# Fitting a minibinder to the transcriptional activator Btr

The target is Btr, a helix-turn-helix transcriptional activator from Spirochaetales. The site is a mostly helical surface, with adjoining loops, that mixes hydrophobic, polar and charged side chains.

Target sequence, which may be one domain of the protein: MNYHSPGVLEHSKIHLYSASIRARSLFYYLLCIGHYRCSAEYLVARQRYDSFLLIYTLSGTGYVMQNGEYSLVGTGSIALLDCYQAHSYKASSQGWEILWMHLDGPTMRSWFSVLSQTGEPVIQQLPSSYVVERNLQQILVVFDKQEAVNEARLSQLITNVLTELYLARFAKEKTTSVDAIGEVLTYISMHIEQPLRIEDLARRANLSVYYFCRLFKQNTGFSPHEYMLNHRVANAKYLLRTTDLSIKKIAFCCGFGTVSAFCTNFKKRVGDSPLRYRTQEKGKGPNS

Starting minibinder, 63 residues long: MSKEEEKQLSEGLELQLKKFYEQNPDYDYSQEAFEKFLEKELPDELKPLKDDMKDFYKNNLAP

All structures and binding effects here are computed, not measured, and would need experiments to confirm them. Each mutant is made from and compared with the baseline, meaning the best design so far.

## The helices facing the target

Problem: How do F56Y and N59Q together change affinity for the target?

Solution: They are predicted to lower it. In the baseline's third helix, Phe56 rests against the target's Tyr210, Cys213 and Arg214, while the backbone of Asn59 hydrogen-bonds to target Lys217. The mutant has no reliable bound structure. Tyrosine's extra hydroxyl may be awkward to accommodate, but the two effects cannot be separated. Neither mutation is kept.

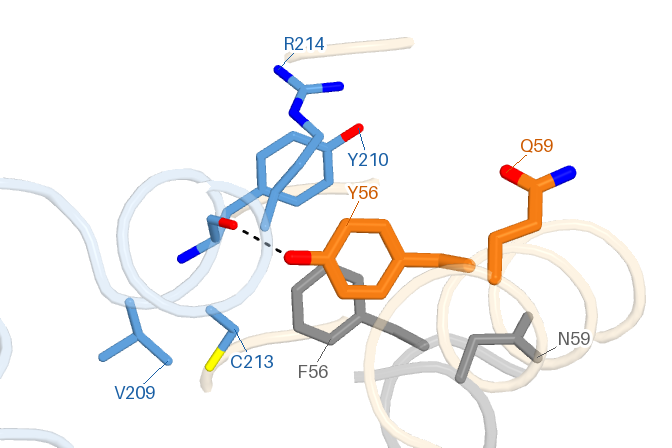
F56Y and N59Q, with old side chains in gray, new ones in orange, and target Val209, Tyr210, Cys213 and Arg214 in blue. These views use one predicted model apiece and draw its polar contacts as dashes; some don't hold up in repeat predictions, and the text doesn't count them.

Problem: Do L9V and Y21L leave binding unchanged?

Solution: No, predicted binding falls sharply. In the binder's first helix, Leu9 touches target Tyr210. Binder Tyr21 lies against the target's Arg197, Ile198, Glu199 and His225, hydrogen-bonding to His225 and the Ile198 backbone. Valine shortens the reach at position 9, and leucine lacks tyrosine's ring and hydroxyl. Either could explain why the mutant cannot be placed with confidence. The baseline stays.

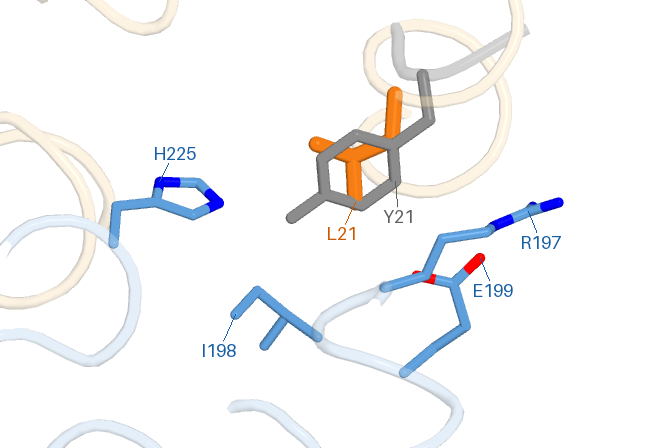
Y21L laid onto the baseline's pose, beside target Arg197, Ile198, Glu199 and His225.

Problem: So if I introduce E6F and K18Y, does binding go down?

Solution: Yes, it is predicted to drop steeply. Along the first helix, binder Glu6 meets target Tyr210 and binder Lys18 meets target Glu199. Both flexible, charged side chains become rings, and a positive charge near the glutamate disappears. That may matter, but no dependable complex emerges to show it. Both mutations are dropped.

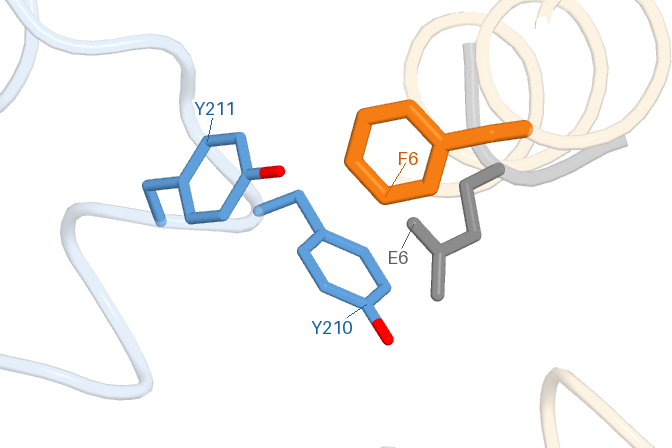
E6F beside target Tyr210 and Tyr211.

Problem: Compare the L61F mutant with the baseline: which binds more tightly?

Solution: The baseline, by a wide predicted margin. Leu61, in the binder's third helix, nestles against target Ile198, Cys213 and Pro224, and its backbone hydrogen-bonds to target Ser223 and His225. The mutant's placement is uncertain, but a rigid, bulky ring plausibly fits this space poorly despite being hydrophobic. Leucine stays in the baseline.

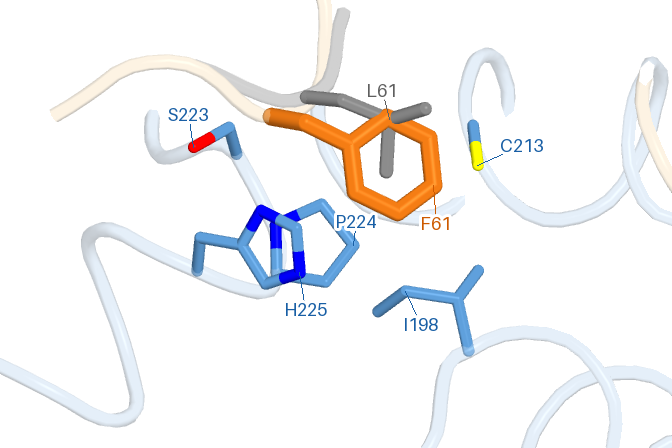
L61F laid onto the baseline's pose, among target Ile198, Cys213, Ser223, Pro224 and His225.

## The loop after the first helix

Problem: How would you describe the impact of Y27E on binding?

Solution: Positive, according to the prediction. Binder Tyr27 simply leans on target Gly257. Glu27 hydrogen-bonds to that glycine's backbone, touches target Ala261, and bonds through its own backbone to target Asn265. This suggests that a hydrogen-bond acceptor suits the target's loop better than a ring does.

Elsewhere, binder Asn60 gains contact with target Arg214, while hydrogen bonds from binder Ser10, Tyr21 and Tyr57 to target Ser208, Ile198 and His225, respectively, disappear. Y27E joins the baseline.

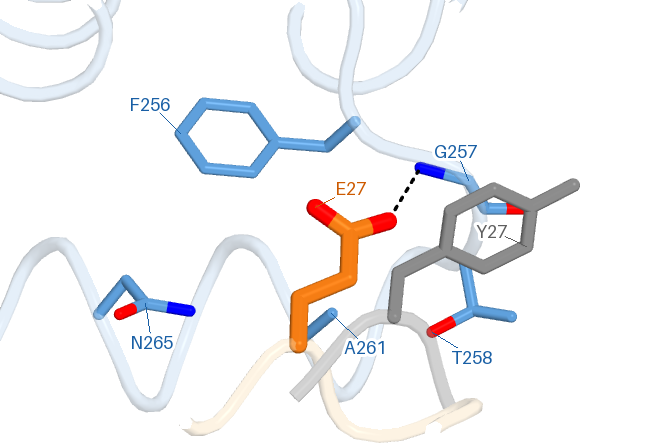
Y27E beside target Phe256, Gly257, Thr258, Ala261 and Asn265.

Problem: With S10T and Y29R, is binding tightened or loosened?

Solution: Greatly loosened, as modelled. Binder Ser10 sits against target Tyr210 and hydrogen-bonds to its backbone, while Tyr29 in the binder's loop touches target His225. Threonine's extra methyl might crowd a close contact, and arginine may substitute poorly for a ring. With no trustworthy bound structure, the cause remains open. The baseline stands.

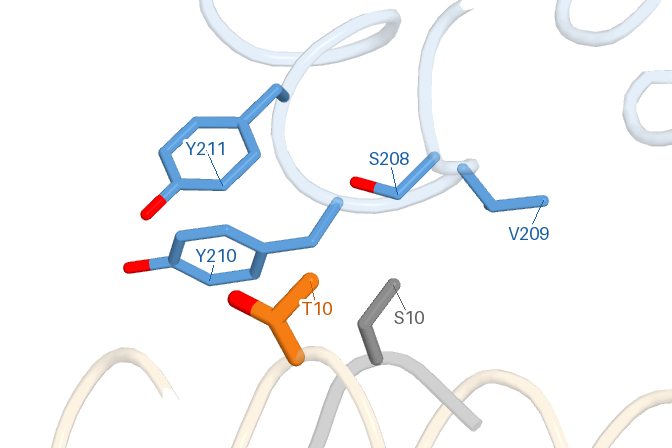
S10T beside target Ser208, Val209, Tyr210 and Tyr211.

## The third helix, its tail and other target-facing positions

Problem: How do F56M and P63H change affinity?

Solution: They lower predicted affinity a great deal. Methionine removes the binder's ring beside target Tyr210, Cys213 and Arg214. Histidine replaces the terminal proline, whose constrained ring rests on target His225 and Glu226. Losing either rigid shape could spoil the fit, though the mutant yields no convincing complex to inspect. Neither mutation carries forward.

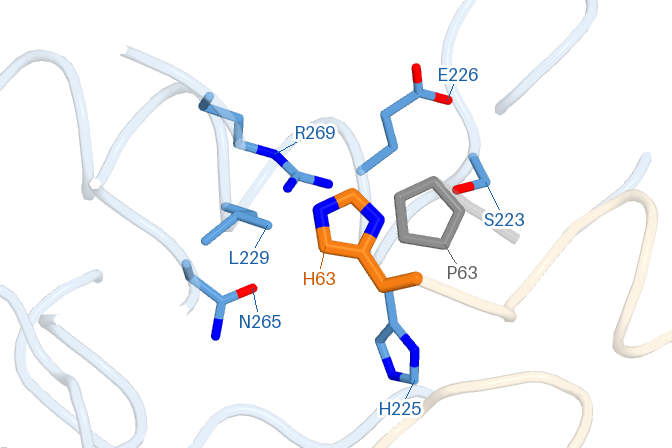
P63H with target Ser223, His225, Glu226, Leu229, Asn265 and Arg269.

Problem: Do E27G and L61I leave binding unchanged?

Solution: No, computed binding goes down. Binder Gly27 holds none of the glutamate's contacts. Binder Ile61 keeps target Cys213 and the backbone bond to Ser223, but lets go of Ile198, Pro224 and His225, perhaps because it branches close to the backbone. Binder Glu14, Tyr57 and Pro63 also lose touch with target Glu199, His225 and Glu226, respectively. Either mutation could be responsible, and both are discarded.

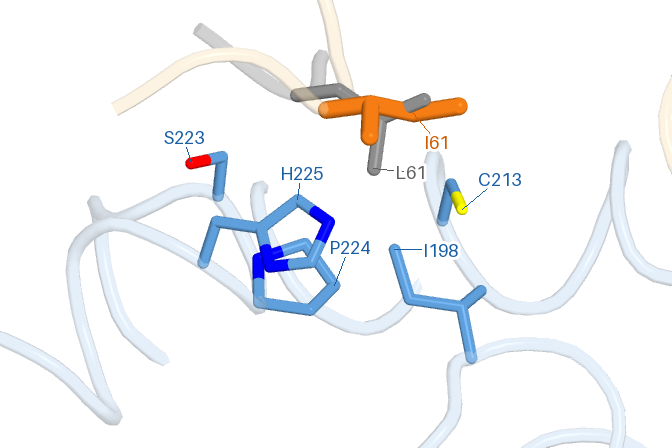
L61I among target Ile198, Cys213, Ser223, Pro224 and His225.

Problem: If I introduce S10G and Y57Q, does binding go down?

Solution: Yes, the predicted drop is large. Glycine removes the binder side chain that meets target Tyr210, and it generally destabilizes helices. Glutamine removes the ring that binder Tyr57 sets against target His225. Both are plausible causes, although how the mutant would sit is unresolved. The baseline is retained.

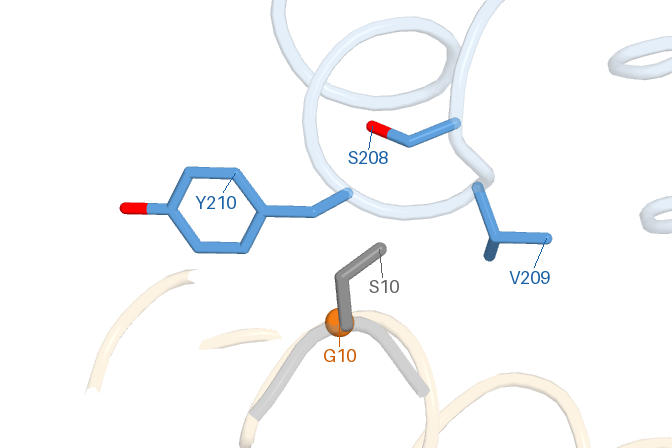
S10G laid onto the baseline's pose, beside target Ser208, Val209 and Tyr210.

Problem: Compare the mutant carrying N60Y and L61M with the baseline: which binds more tightly?

Solution: The mutant, by a large predicted margin. Binder Asn60 touches target Cys213 and Arg214, and Tyr60 extends that contact to Lys217. A broad ring can lie well along the long side chains of arginine and lysine. Binder Met61 keeps target Ile198 and Cys213 and the backbone bonds to Ser223 and His225, though it no longer presses against Pro224 or His225. Its flexible, unbranched chain may adapt where phenylalanine and isoleucine cannot.

Binder Leu17 now reaches target Ile198, and binder Tyr21 trades its packing there for a hydrogen bond to that residue's backbone. The backbone of binder Asp26 bonds to target Asn265. The gain belongs to the pair of mutations, and both join Y27E in the baseline.

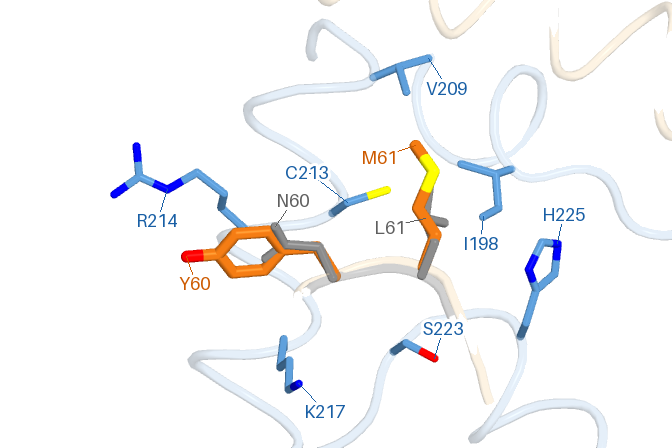
N60Y and L61M among target Ile198, Val209, Cys213, Arg214, Lys217, Ser223 and His225.

## The aromatic contacts and positions outside the interface

Problem: How would you describe the impact of E41N?

Solution: Negligible, as computed. Position 41 lies in the binder's second helix, where neither glutamate nor asparagine makes lasting contact with the target, which probably explains the result. The baseline keeps Glu41.

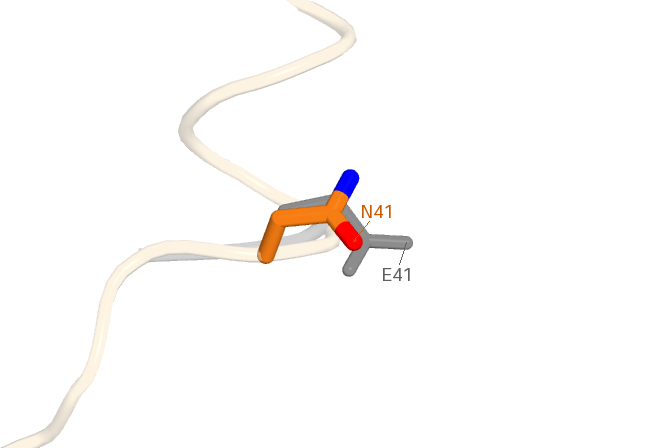
E41N, with no target residue close enough to draw.

Problem: With Y57H, is binding tightened or loosened?

Solution: Much loosened, the prediction says. Binder Tyr57 rests against target His225, whereas the smaller, more polar His57 finds no steady partner. The first helix is affected too: binder Ser10 loses its hydrogen bonds to the target's Val209 and Tyr210 backbone, and binder Glu14 loses target Glu199. A new salt bridge from binder Glu6 to target Arg214 and renewed packing of binder Tyr21 against target Ile198 apparently cannot compensate. Tyr57 may help seat the whole binder, and it stays.

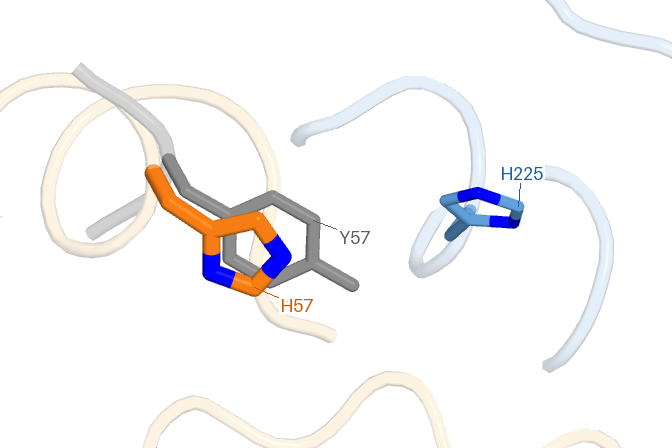
Y57H beside target His225.

Problem: How do Y21R and F56K change affinity?

Solution: They are predicted to lower it severely. The binder loses Tyr21, with its hydrogen bonds to target Ile198 and His225, and Phe56, its ring beside target Tyr210 and Cys213. The replacements would bring positive charge near target Arg197 and Arg214. Repulsion and lost packing are reasonable guesses, with no credible bound structure to confirm them. The baseline is unchanged.

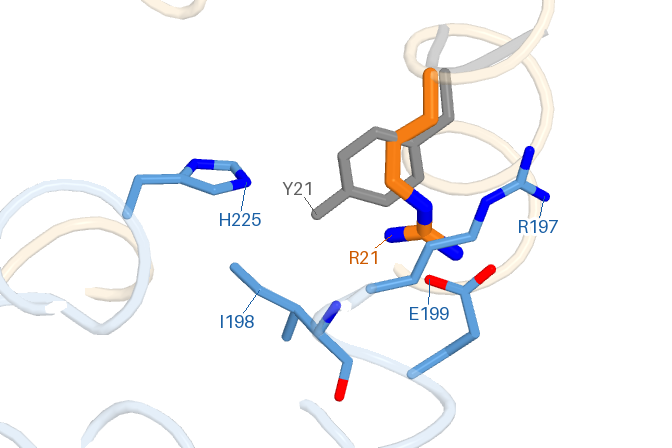
Y21R laid onto the baseline's pose, beside target Arg197, Ile198, Glu199 and His225.

Problem: Do Q8E and D55E leave binding unchanged?

Solution: Yes, predicted binding is about the same. These positions sit in the binder's first and third helices, but neither engages the target consistently before or after mutation. They are not carried forward.

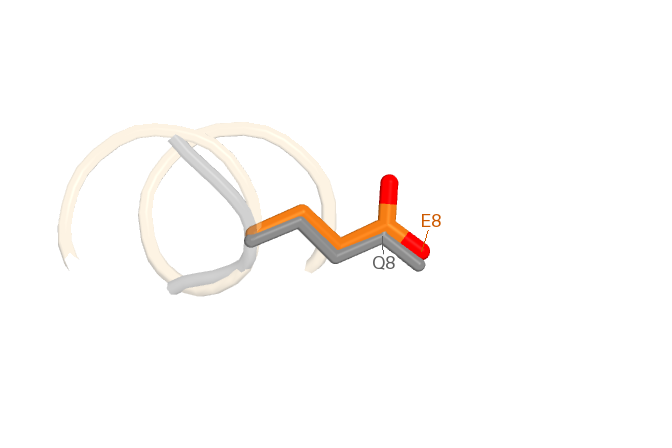
Q8E, with no target residue near enough to show.

## What this target wants from a binder

The best design carries Y27E, N60Y and L61M. It has a confidently modelled interface and is predicted to bind far better than the start.

Final sequence: MSKEEEKQLSEGLELQLKKFYEQNPDEDYSQEAFEKFLEKELPDELKPLKDDMKDFYKNYMAP

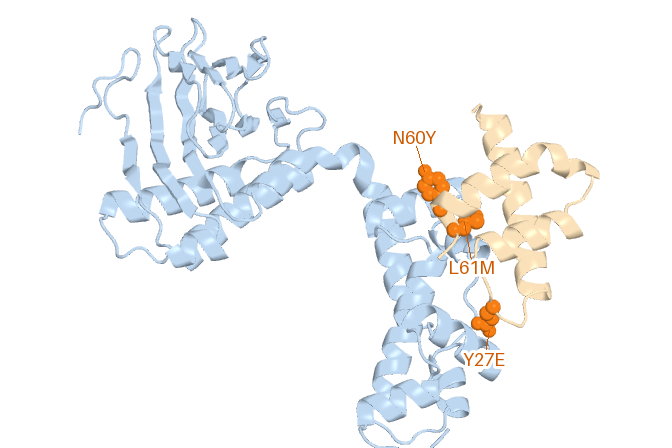
The whole final complex, with the target pale blue, the binder pale orange, and side chains that differ from the start as orange spheres.

The predictions favor a flexible, nonaromatic hydrophobic side chain at binder position 61, against target Ile198 and Cys213, with its backbone bonded to Ser223 and His225. The best combination tried is Met61 with Tyr60, which reaches target Arg214 and Lys217. At binder position 27 they favor glutamate, bonded to the target's Gly257 backbone, and at 57 a tyrosine against target His225.

They also favor keeping binder Tyr21 near target Ile198 and His225, and binder Phe56 and the small, polar Ser10 near target Tyr210, though that evidence comes only from paired mutations. The same caution applies to the supporting contacts from binder Glu6, Leu9, Tyr29 and Pro63.

The clearest predicted liabilities are phenylalanine at 61 and histidine at 57, each tested alone. Replacing the rings at 21 and 56 together with positive charges also looks costly. The mild mutations at binder positions 8, 41 and 55, outside the interface, are expected to make little difference.